# Mutating a minibinder against a RiboL-PSP-HEPN protein

The target is a RiboL-PSP-HEPN domain-containing protein from Rhodobacterales.

Target sequence: MLTKTRSTAALVEELIDRSASQAPGDRALLEAVVSGYLAAVAYAEVERTVETILTNRFQEINDEKVSNFIAETWGKKQGRISKSDIANLAKQFGDQCKAQFNNTIDAQHETFYYNLLKCRHDLAHGEPRNETLLTAKNGIIAAEKLLEALEQSIKQ

Starting binder sequence: EEKEERKEEKEDEKEEDKAIAKFWKKFLHILIKIVLSIMKKDGFSHKDVKKLLEIFEKALDKYDSGKDGGRESALDIFHEVLKKFLKFLKKR

In silico complex, binder last:
């Protein structure tokens, strides 16, 4: 899960490592910028992964016309993923699904995912601050946990 | 209250994607500055630098056009720039 994000994280880490001999200010700026970029990649892949999880679940409906209608209707409605949208998707399948999701996820996962979204937000405003590779990697791990929890919570 | 904030965040995120596409020009300039500094130390040729700048220019054209909604296409181009840069470093 998040294969492109992990591939990008490896490239970013190698770039940071190869900049080790640069001036500390230049190294810090590079790390902040590429970590913000990694967060943007991660967010885009999270959005695509949510779409895949839901589409796969809808395909399990043993009625092709109904499953296609639901997938098309949801696909037009789903735009961007906010810090709490994944949990709300689980609730849309029922309160029991949200409860199962919440039992799998703890506050640390939500905090790390929120920090990942903030890295992307800071990049968009041209102010890459407090962005480190560690912050982005922790956010990516948390994002995978949230996606796995969503997928598991909505299974039959 | 929380639901209203999430709705506004979704709309703000769409505008952030446009801002991210615009920001890529500044981001790529910063990256190229650092890449050239590293390449100078590693003895990269002037032709290698020119080739990287051509890829960078293509990425900027994609951001400026705003076609395809910008985000994933621009991210893919930047990913390829990183791969090519690291490949050049490994050859040195």
């Amino acid at each position: 899960m998040l294969t492109k994000t992990r591939s990008t994280a490896a490239l970013v880490e190698e770039l940071i490592d190869r900049s080790a001999s640069q001036a500390p200010g230049d190294r810090a700026l590079l790390e902040a910028v590429v970590s913000g970029y990694l967060a943007a990649v991660a967010y885009a892949e999270v959005e695509r992964t949510v779409e895949t999880i839901l589409t796969n679940r809808f395909q399990e409906i043993n009625d092709e016309k109904v499953s296609n209608f639901i997938a098309e209707t949801w696909g037009k409605k789903q735009g961007r993923i906010s810090k709490s949208d994944i949990a709300n998707l689980a609730k849309q399948f029922g309160d029991q699904c949200k409860a199962q999701f919440n039992n799998t996820i703890d506050a640390q996962h939500e905090t790390f995912y929120y920090n990942l979204l903030k890295c992307r937000h800071d990049l968009a405003h041209g102010e890459p601050r407090n962005e480190t590779l560690l912050t982005a990697k922790n956010g990516i791990i948390a994002a995978e946990k949230l996606l796995e929890a969503l997928e598991q919570s909505i299974k039959q | 209250e929380e639901k209203e904030e999430r709705k506004e965040e979704k709309e703000d995120e769409k505008e952030e994607d446009k801002a991210i596409a615009k920001f890529w020009k500044k981001f790529l300039h910063i990256l190229i500055k650092i890449v050239l500094s590293i390449m100078k130390k590693d003895g990269f040729s002037h032709k290698d630098v020119k080739k990287l700048l051509e890829i960078f220019e293509k990425a900027l054209d994609k951001y400026d056009s705003g076609k395809d909604g910008g985000r994933e296409s621009a991210l893919d181009i930047f990913h390829e720039v990183l791969k090519k840069f690291l490949k050049f470093l490994k050859k040195r």

Every structure and binding effect described here is a computed prediction, and none has been measured.

1. The first candidate is D17E+L86H. D17, on the binder's first helix, forms salt bridges with target R80 and R120, while L86, on its third helix, rests against target L11, E14 and L15. What happens to predicted binding is that it stays about level, so the starting design remains the current lead. E17 finds no lasting partner, and H86 keeps L11 and E14 but loses L15. The binder also shifts: its I38 gains contact with target R18, while its R71, L75 and H79 lose polar links to the target. These contacts do not explain why the losses cost so little.

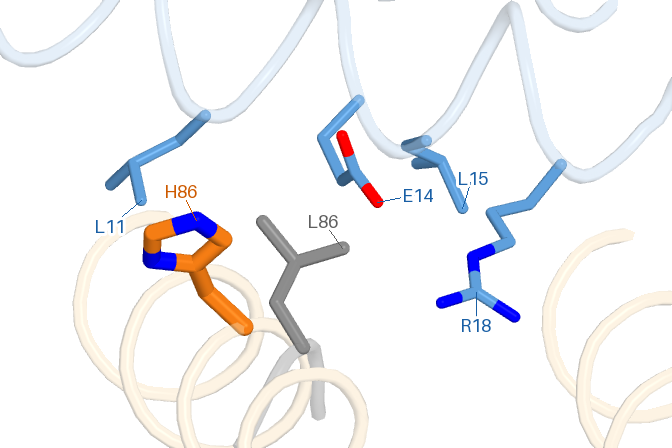
L86H beside target L11, E14, L15 and R18, with the old side chain in gray, the new one in orange and target residues in blue. Throughout, dashed lines are the polar contacts of just the one model drawn; a bond that most other predictions lack is treated as absent in the text.

2. D42E lengthens an acidic side chain on the binder's first helix, where D42 has no consistent contact with the target. Checked in silico, it looks like an upgrade and becomes the current lead. E42 just grazes target R18. The extra methylene may help the side chain reach the target's surface, though so faint a contact explains the gain only in part.

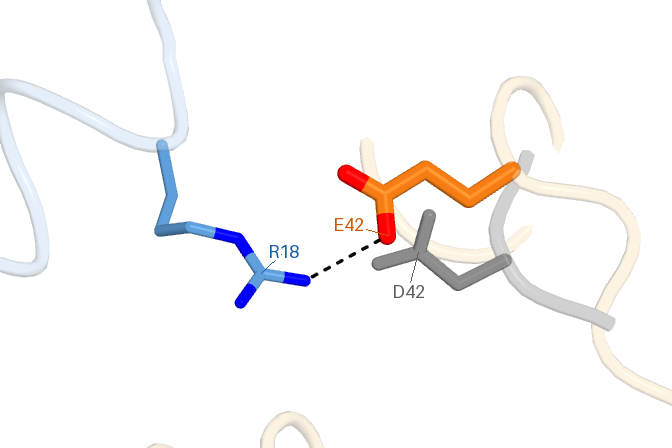
D42E beside target R18.

3. The next candidate is I20E+H79W. Binder I20, on the first helix, lies against target R120 and A124. Binder H79, on the third, hydrogen-bonds to target T8, touches T8 and L11, and has a backbone hydrogen bond with Y37. What this pair does to predicted binding is weaken it, and the current lead stands. The binder can no longer be placed reliably, so there are no new contacts to read. Burying a charge at position 20 or crowding position 79 with an indole ring could each be costly.

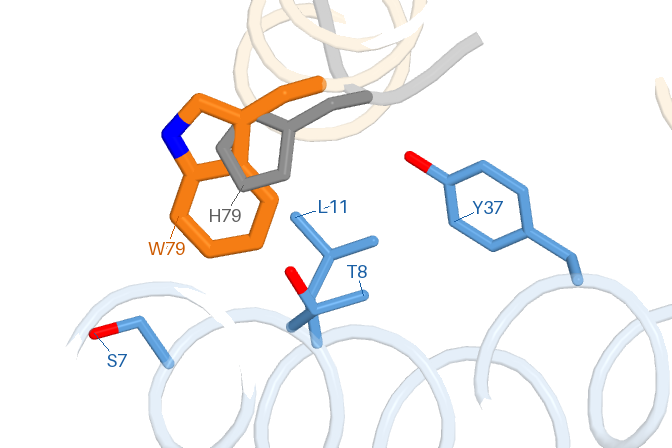
H79W beside target S7, T8, L11 and Y37.

4. K83I+L86R changes neighboring turns of the binder's third helix. K83 only brushes target L11, whereas L86 sits against L11, E14 and L15. With these mutations, predicted binding goes down, and neither is kept. I83 still just brushes L11. R86 gains a salt bridge to target E14 but gives up L15, and binder D17, R71 and L75 lose polar links elsewhere. Similar losses were tolerated in candidate 1, so they are an incomplete explanation. A new salt bridge evidently does not guarantee a better prediction.

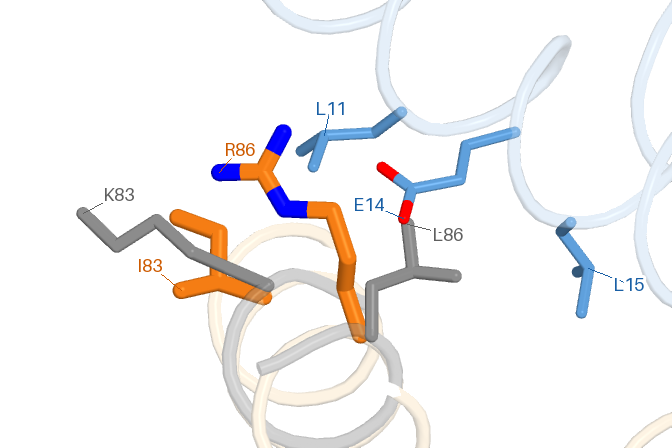
L86R and K83I beside target L11, E14 and L15.

5. H79G removes the binder side chain that hydrogen-bonds to target T8 and leans on T8 and L11. In silico, this looks like a wash, and the current lead is unchanged. G79 makes only glancing contact with target Y37, and the binder moves, losing the links from its E16, D17 and R71 to target H121, R120 and E47, respectively. The histidine appears dispensable, perhaps because its contacts only just repay the cost of accommodating its ring.

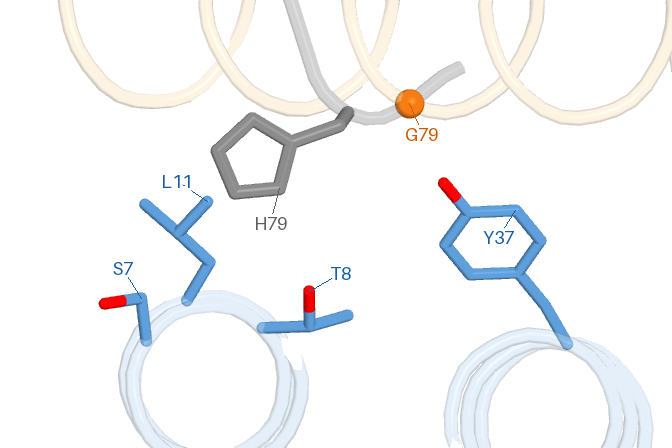
H79G beside target S7, T8, L11 and Y37.

6. In R6N+F78Y, binder R6, early in the first helix, has no regular partner, and F78, on the third helix, lies against target Y37. The modelled effect is to weaken binding, so the pair is dropped. N6 comes lightly into contact with target D85, and Y78 still meets Y37. The contacts offer no clear cause. Tyrosine's hydroxyl may be awkward in a greasy spot, but its effect cannot be separated from that of R6N.

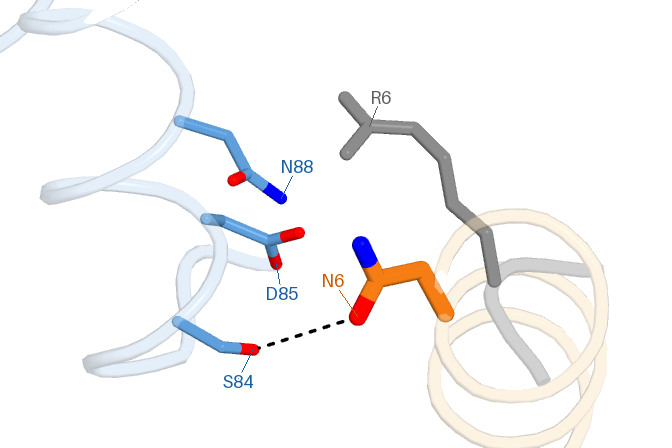
R6N near target S84, D85 and N88, with the old binder laid onto the new pose.

7. E16F+I38V alters widely separated parts of the binder's first helix. E16 forms a salt bridge with target R120, hydrogen-bonds to H121 and touches A124, while I38 nestles against target S19 and Q22. What happens to predicted binding is that it falls, leaving the current lead in place. F16 lies against R120 and A124 without glutamate's polar bonds, and binder D17 also loses its bridge to R120. V38 only skims target R18, S19 and Q22. Lost polar pairing, the shorter reach of valine, or both may be responsible.

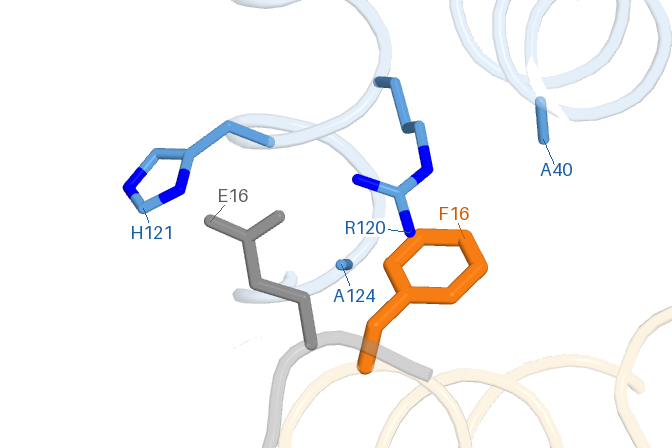
E16F beside target A40, R120, H121 and A124.

8. R6L+E42R replaces binder R6, which has no settled contact, and reverses the charge of binder E42, which grazes target R18. Checked computationally, it comes out about even and is not adopted. L6 brushes target K77, and R42 hydrogen-bonds to the backbone of R18. Elsewhere, contacts trade off: binder L82 gains target L15, for example, while binder S37 loses its hydrogen bond to target Q22. Since arginine can stand in for glutamate here, length may matter more than charge at position 42.

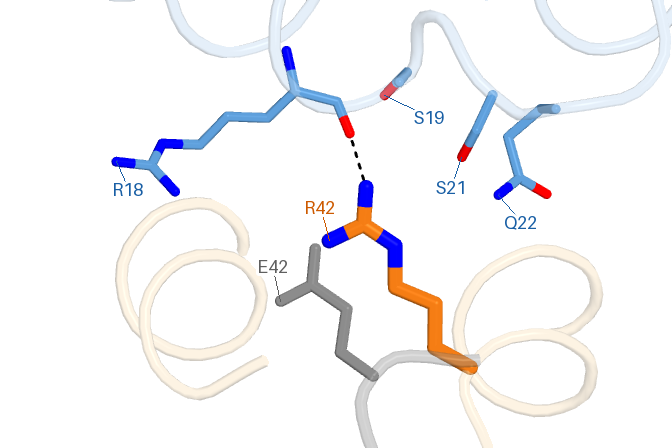
E42R beside target R18, S19, S21 and Q22.

9. A19F puts an aromatic ring on the binder's first helix, where the small A19 touches target A124. What it does to predicted binding is leave it much as it is, so alanine stays. F19 keeps A124 and extends to target H125. The ring probably lies at the rim of the interface, where there is room for it but little to bury it.

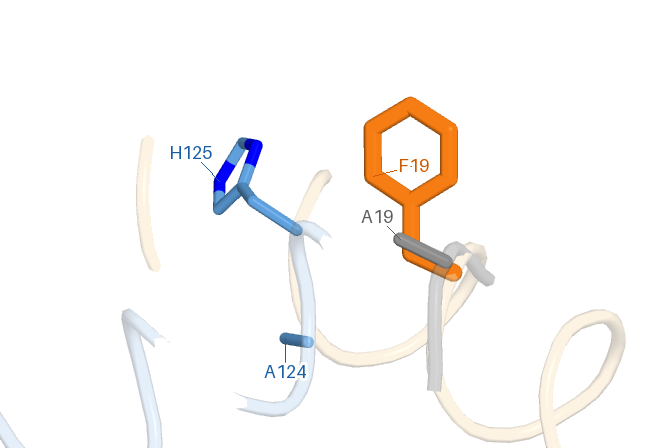
A19F beside target A124 and H125.

10. R6T+K90R pairs another mutation of the unengaged binder R6 with one near the end of the third helix, where K90 forms a salt bridge with target E14. Predicted binding stays put, as does the current lead. T6 has no regular partner either, and R90 preserves the bridge. Binder F27 exchanges target L123 for V34. Either positive side chain seems able to satisfy E14.

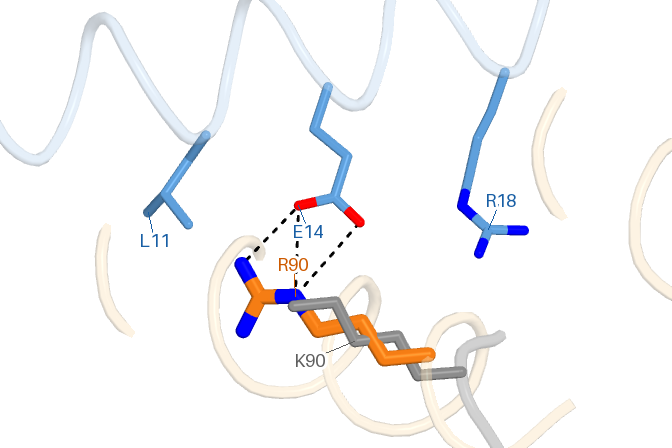
K90R beside target L11, E14 and R18.

11. The next candidate is I38F+L75M. Binder I38 contacts target S19 and Q22. Binder L75, on the third helix, fits against target Y37, A40 and V41 and has a backbone hydrogen bond with Y37. In silico, the pair looks like a downgrade and is set aside. No trustworthy bound arrangement emerges, so contacts cannot identify the cause. Flexible methionine might fill leucine's hydrophobic niche less well, or the two mutations might be incompatible.

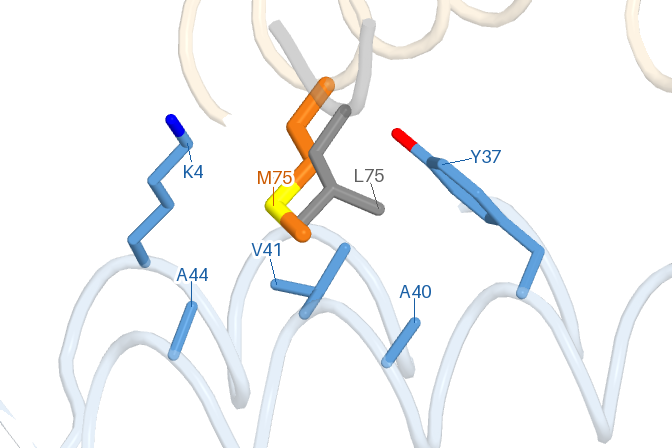
L75M beside target K4, Y37, A40, V41 and A44.

12. F23I+H79G shrinks a side chain on each of the binder's contacting helices. In the current lead, F23 rests on target A124 and H125, and H79 engages target T8, L11 and Y37. The predicted effect is to strengthen binding by a large margin, and this candidate becomes the current lead, carrying D42E with it. I23 lies against target A124 and G126, and G79 retains the backbone hydrogen bond with Y37. Binder E16, D17 and A19 lose their links to target H121, R120 and A124, respectively. H79G alone made little difference, so F23I appears necessary for the gain, though it may need the glycine too. Less bulk could let the helices settle more comfortably onto the target.

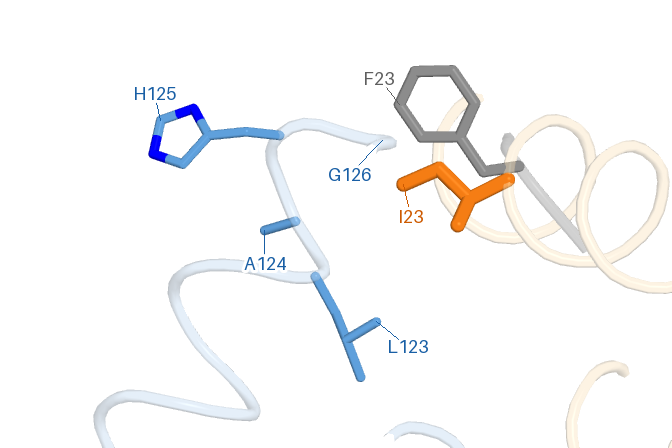
F23I beside target L123, A124, H125 and G126.

13. In K14H+K90R, binder K14, on the first helix, makes no persistent contact, while binder K90 touches target E14 and forms a salt bridge with it. What happens to modelled binding is that it hardly moves, and neither mutation is carried forward. H14 remains unengaged, and R90 reproduces the lysine's contacts. The target probably sees nearly the same surface as before.

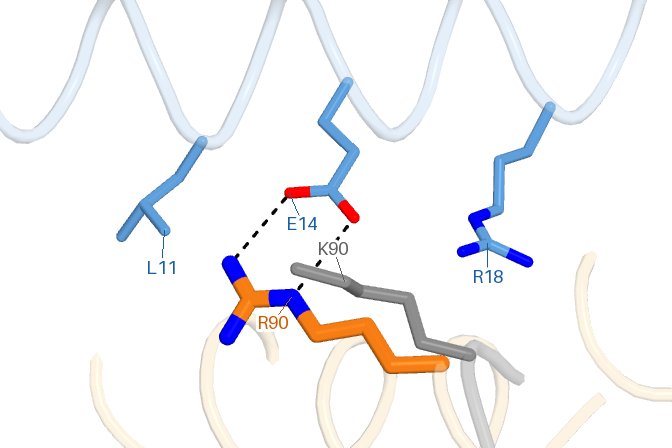
K90R beside target L11, E14 and R18.

14. I38F+K90R changes binder I38, which lies against target S19 and Q22, and binder K90, the partner of target E14. Checked in silico, it looks like an upgrade and takes over as the current lead. F38 spans target R18 as well as S19 and Q22, and binder E42 gains a hydrogen bond to target S21. R90 keeps the E14 bridge despite sitting near the like-charged R18. Binder E16 loses its bridge to target R120, and binder I30 loses target V33. The ring's broader coverage is a plausible benefit, especially as earlier pairs containing K90R changed little, but neither mutation is tested alone. I38F fared differently in candidate 11, with another partner mutation and an earlier lead, so context may matter.

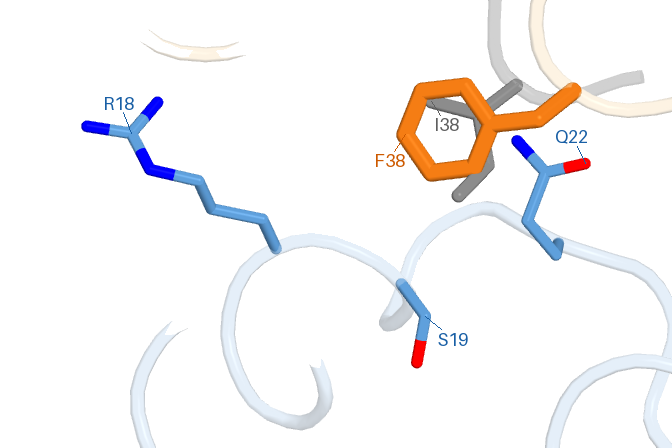
I38F beside target R18, S19 and Q22.

15. I34L moves the branch point of a side chain on the binder's first helix, where I34 sits against target L29 and L30. This leaves predicted binding essentially as is, and isoleucine is retained. L34 keeps both leucines and reaches target D26, while binder S37 loses its hydrogen bond to D26. The hydrophobic patch seems to accept either shape.

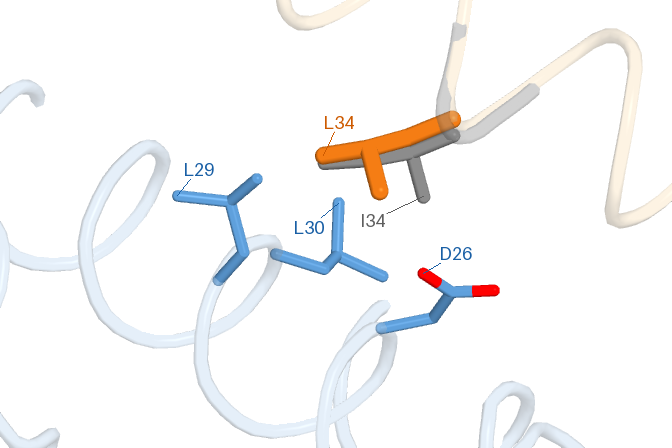
I34L beside target D26, L29 and L30.

16. W24M replaces a large ring on the binder's first helix that contacts target Y37, A40 and L123. Predicted binding holds roughly steady, so the current lead keeps its tryptophan. M24 retains only Y37, and binder I23 and F78 lose target A124 and V33, respectively. Meanwhile, binder R6, E13 and E16 pick up target K77, G79 and R120. These gains toward the start of the helix may offset the lost hydrophobic contact.

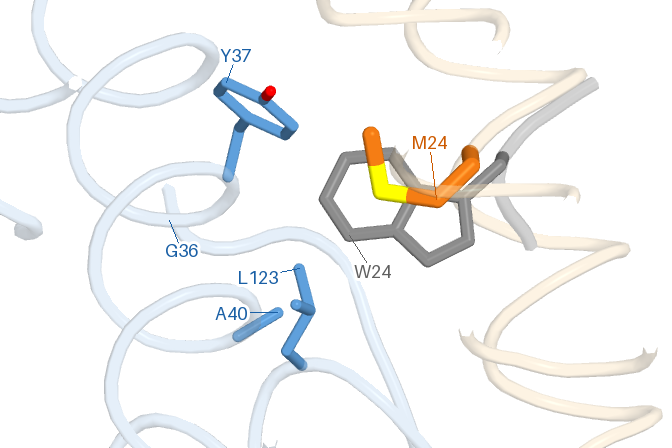
W24M beside target G36, Y37, A40 and L123.

The best design overall is candidate 14, which carries F23I+I38F+D42E+H79G+K90R and is predicted to bind far better than the starting design.

Final binder sequence: EEKEERKEEKEDEKEEDKAIAKIWKKFLHILIKIVLSFMKKEGFSHKDVKKLLEIFEKALDKYDSGKDGGRESALDIFGEVLKKFLKFLRKR

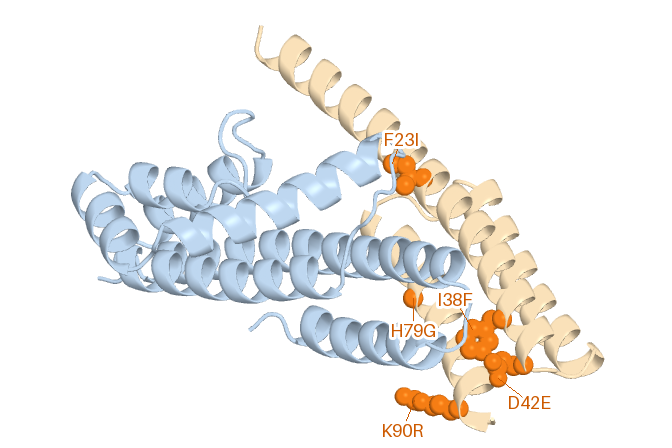
The whole final complex, with the target in pale blue, the binder in pale orange and side chains that differ from the start as orange spheres.

The predictions favor a largely hydrophobic face built from the binder's first and third helices. Binder W24, L75, F78 and L82 gather around target Y37, with L82, F85 and L86 covering target L15. Binder I23 and F27 meet target L123, and I30 and I34 meet target L29. Several of these positions were never varied, so their importance is inferred from contacts. Size needs tuning locally: the favored combinations pair a compact branched residue at 23 with glycine at 79, and an aromatic ring at 38 with arginine at 90. Leucine at 34 and methionine at 24 are tolerated.

Around that face, the predictions favor a long polar side chain at binder position 42, near target R18 and S21, and a positive one at 90, facing target E14. Binder R71, E72 and D76 supply complementary charges for target E47, R48 and K4. The starting salt bridges from binder E16 and D17 appear expendable, and changes at 6, 14 and 19 bring no predicted gain.

The combinations to avoid, because each lowers predicted binding, are I20E+H79W, K83I+L86R, R6N+F78Y, E16F+I38V and I38F+L75M. No single mutation can be blamed in these pairs, but together they suggest caution about adding charge or polarity at hydrophobic contacts, crowding position 79, shortening position 38 or replacing the leucine at 75.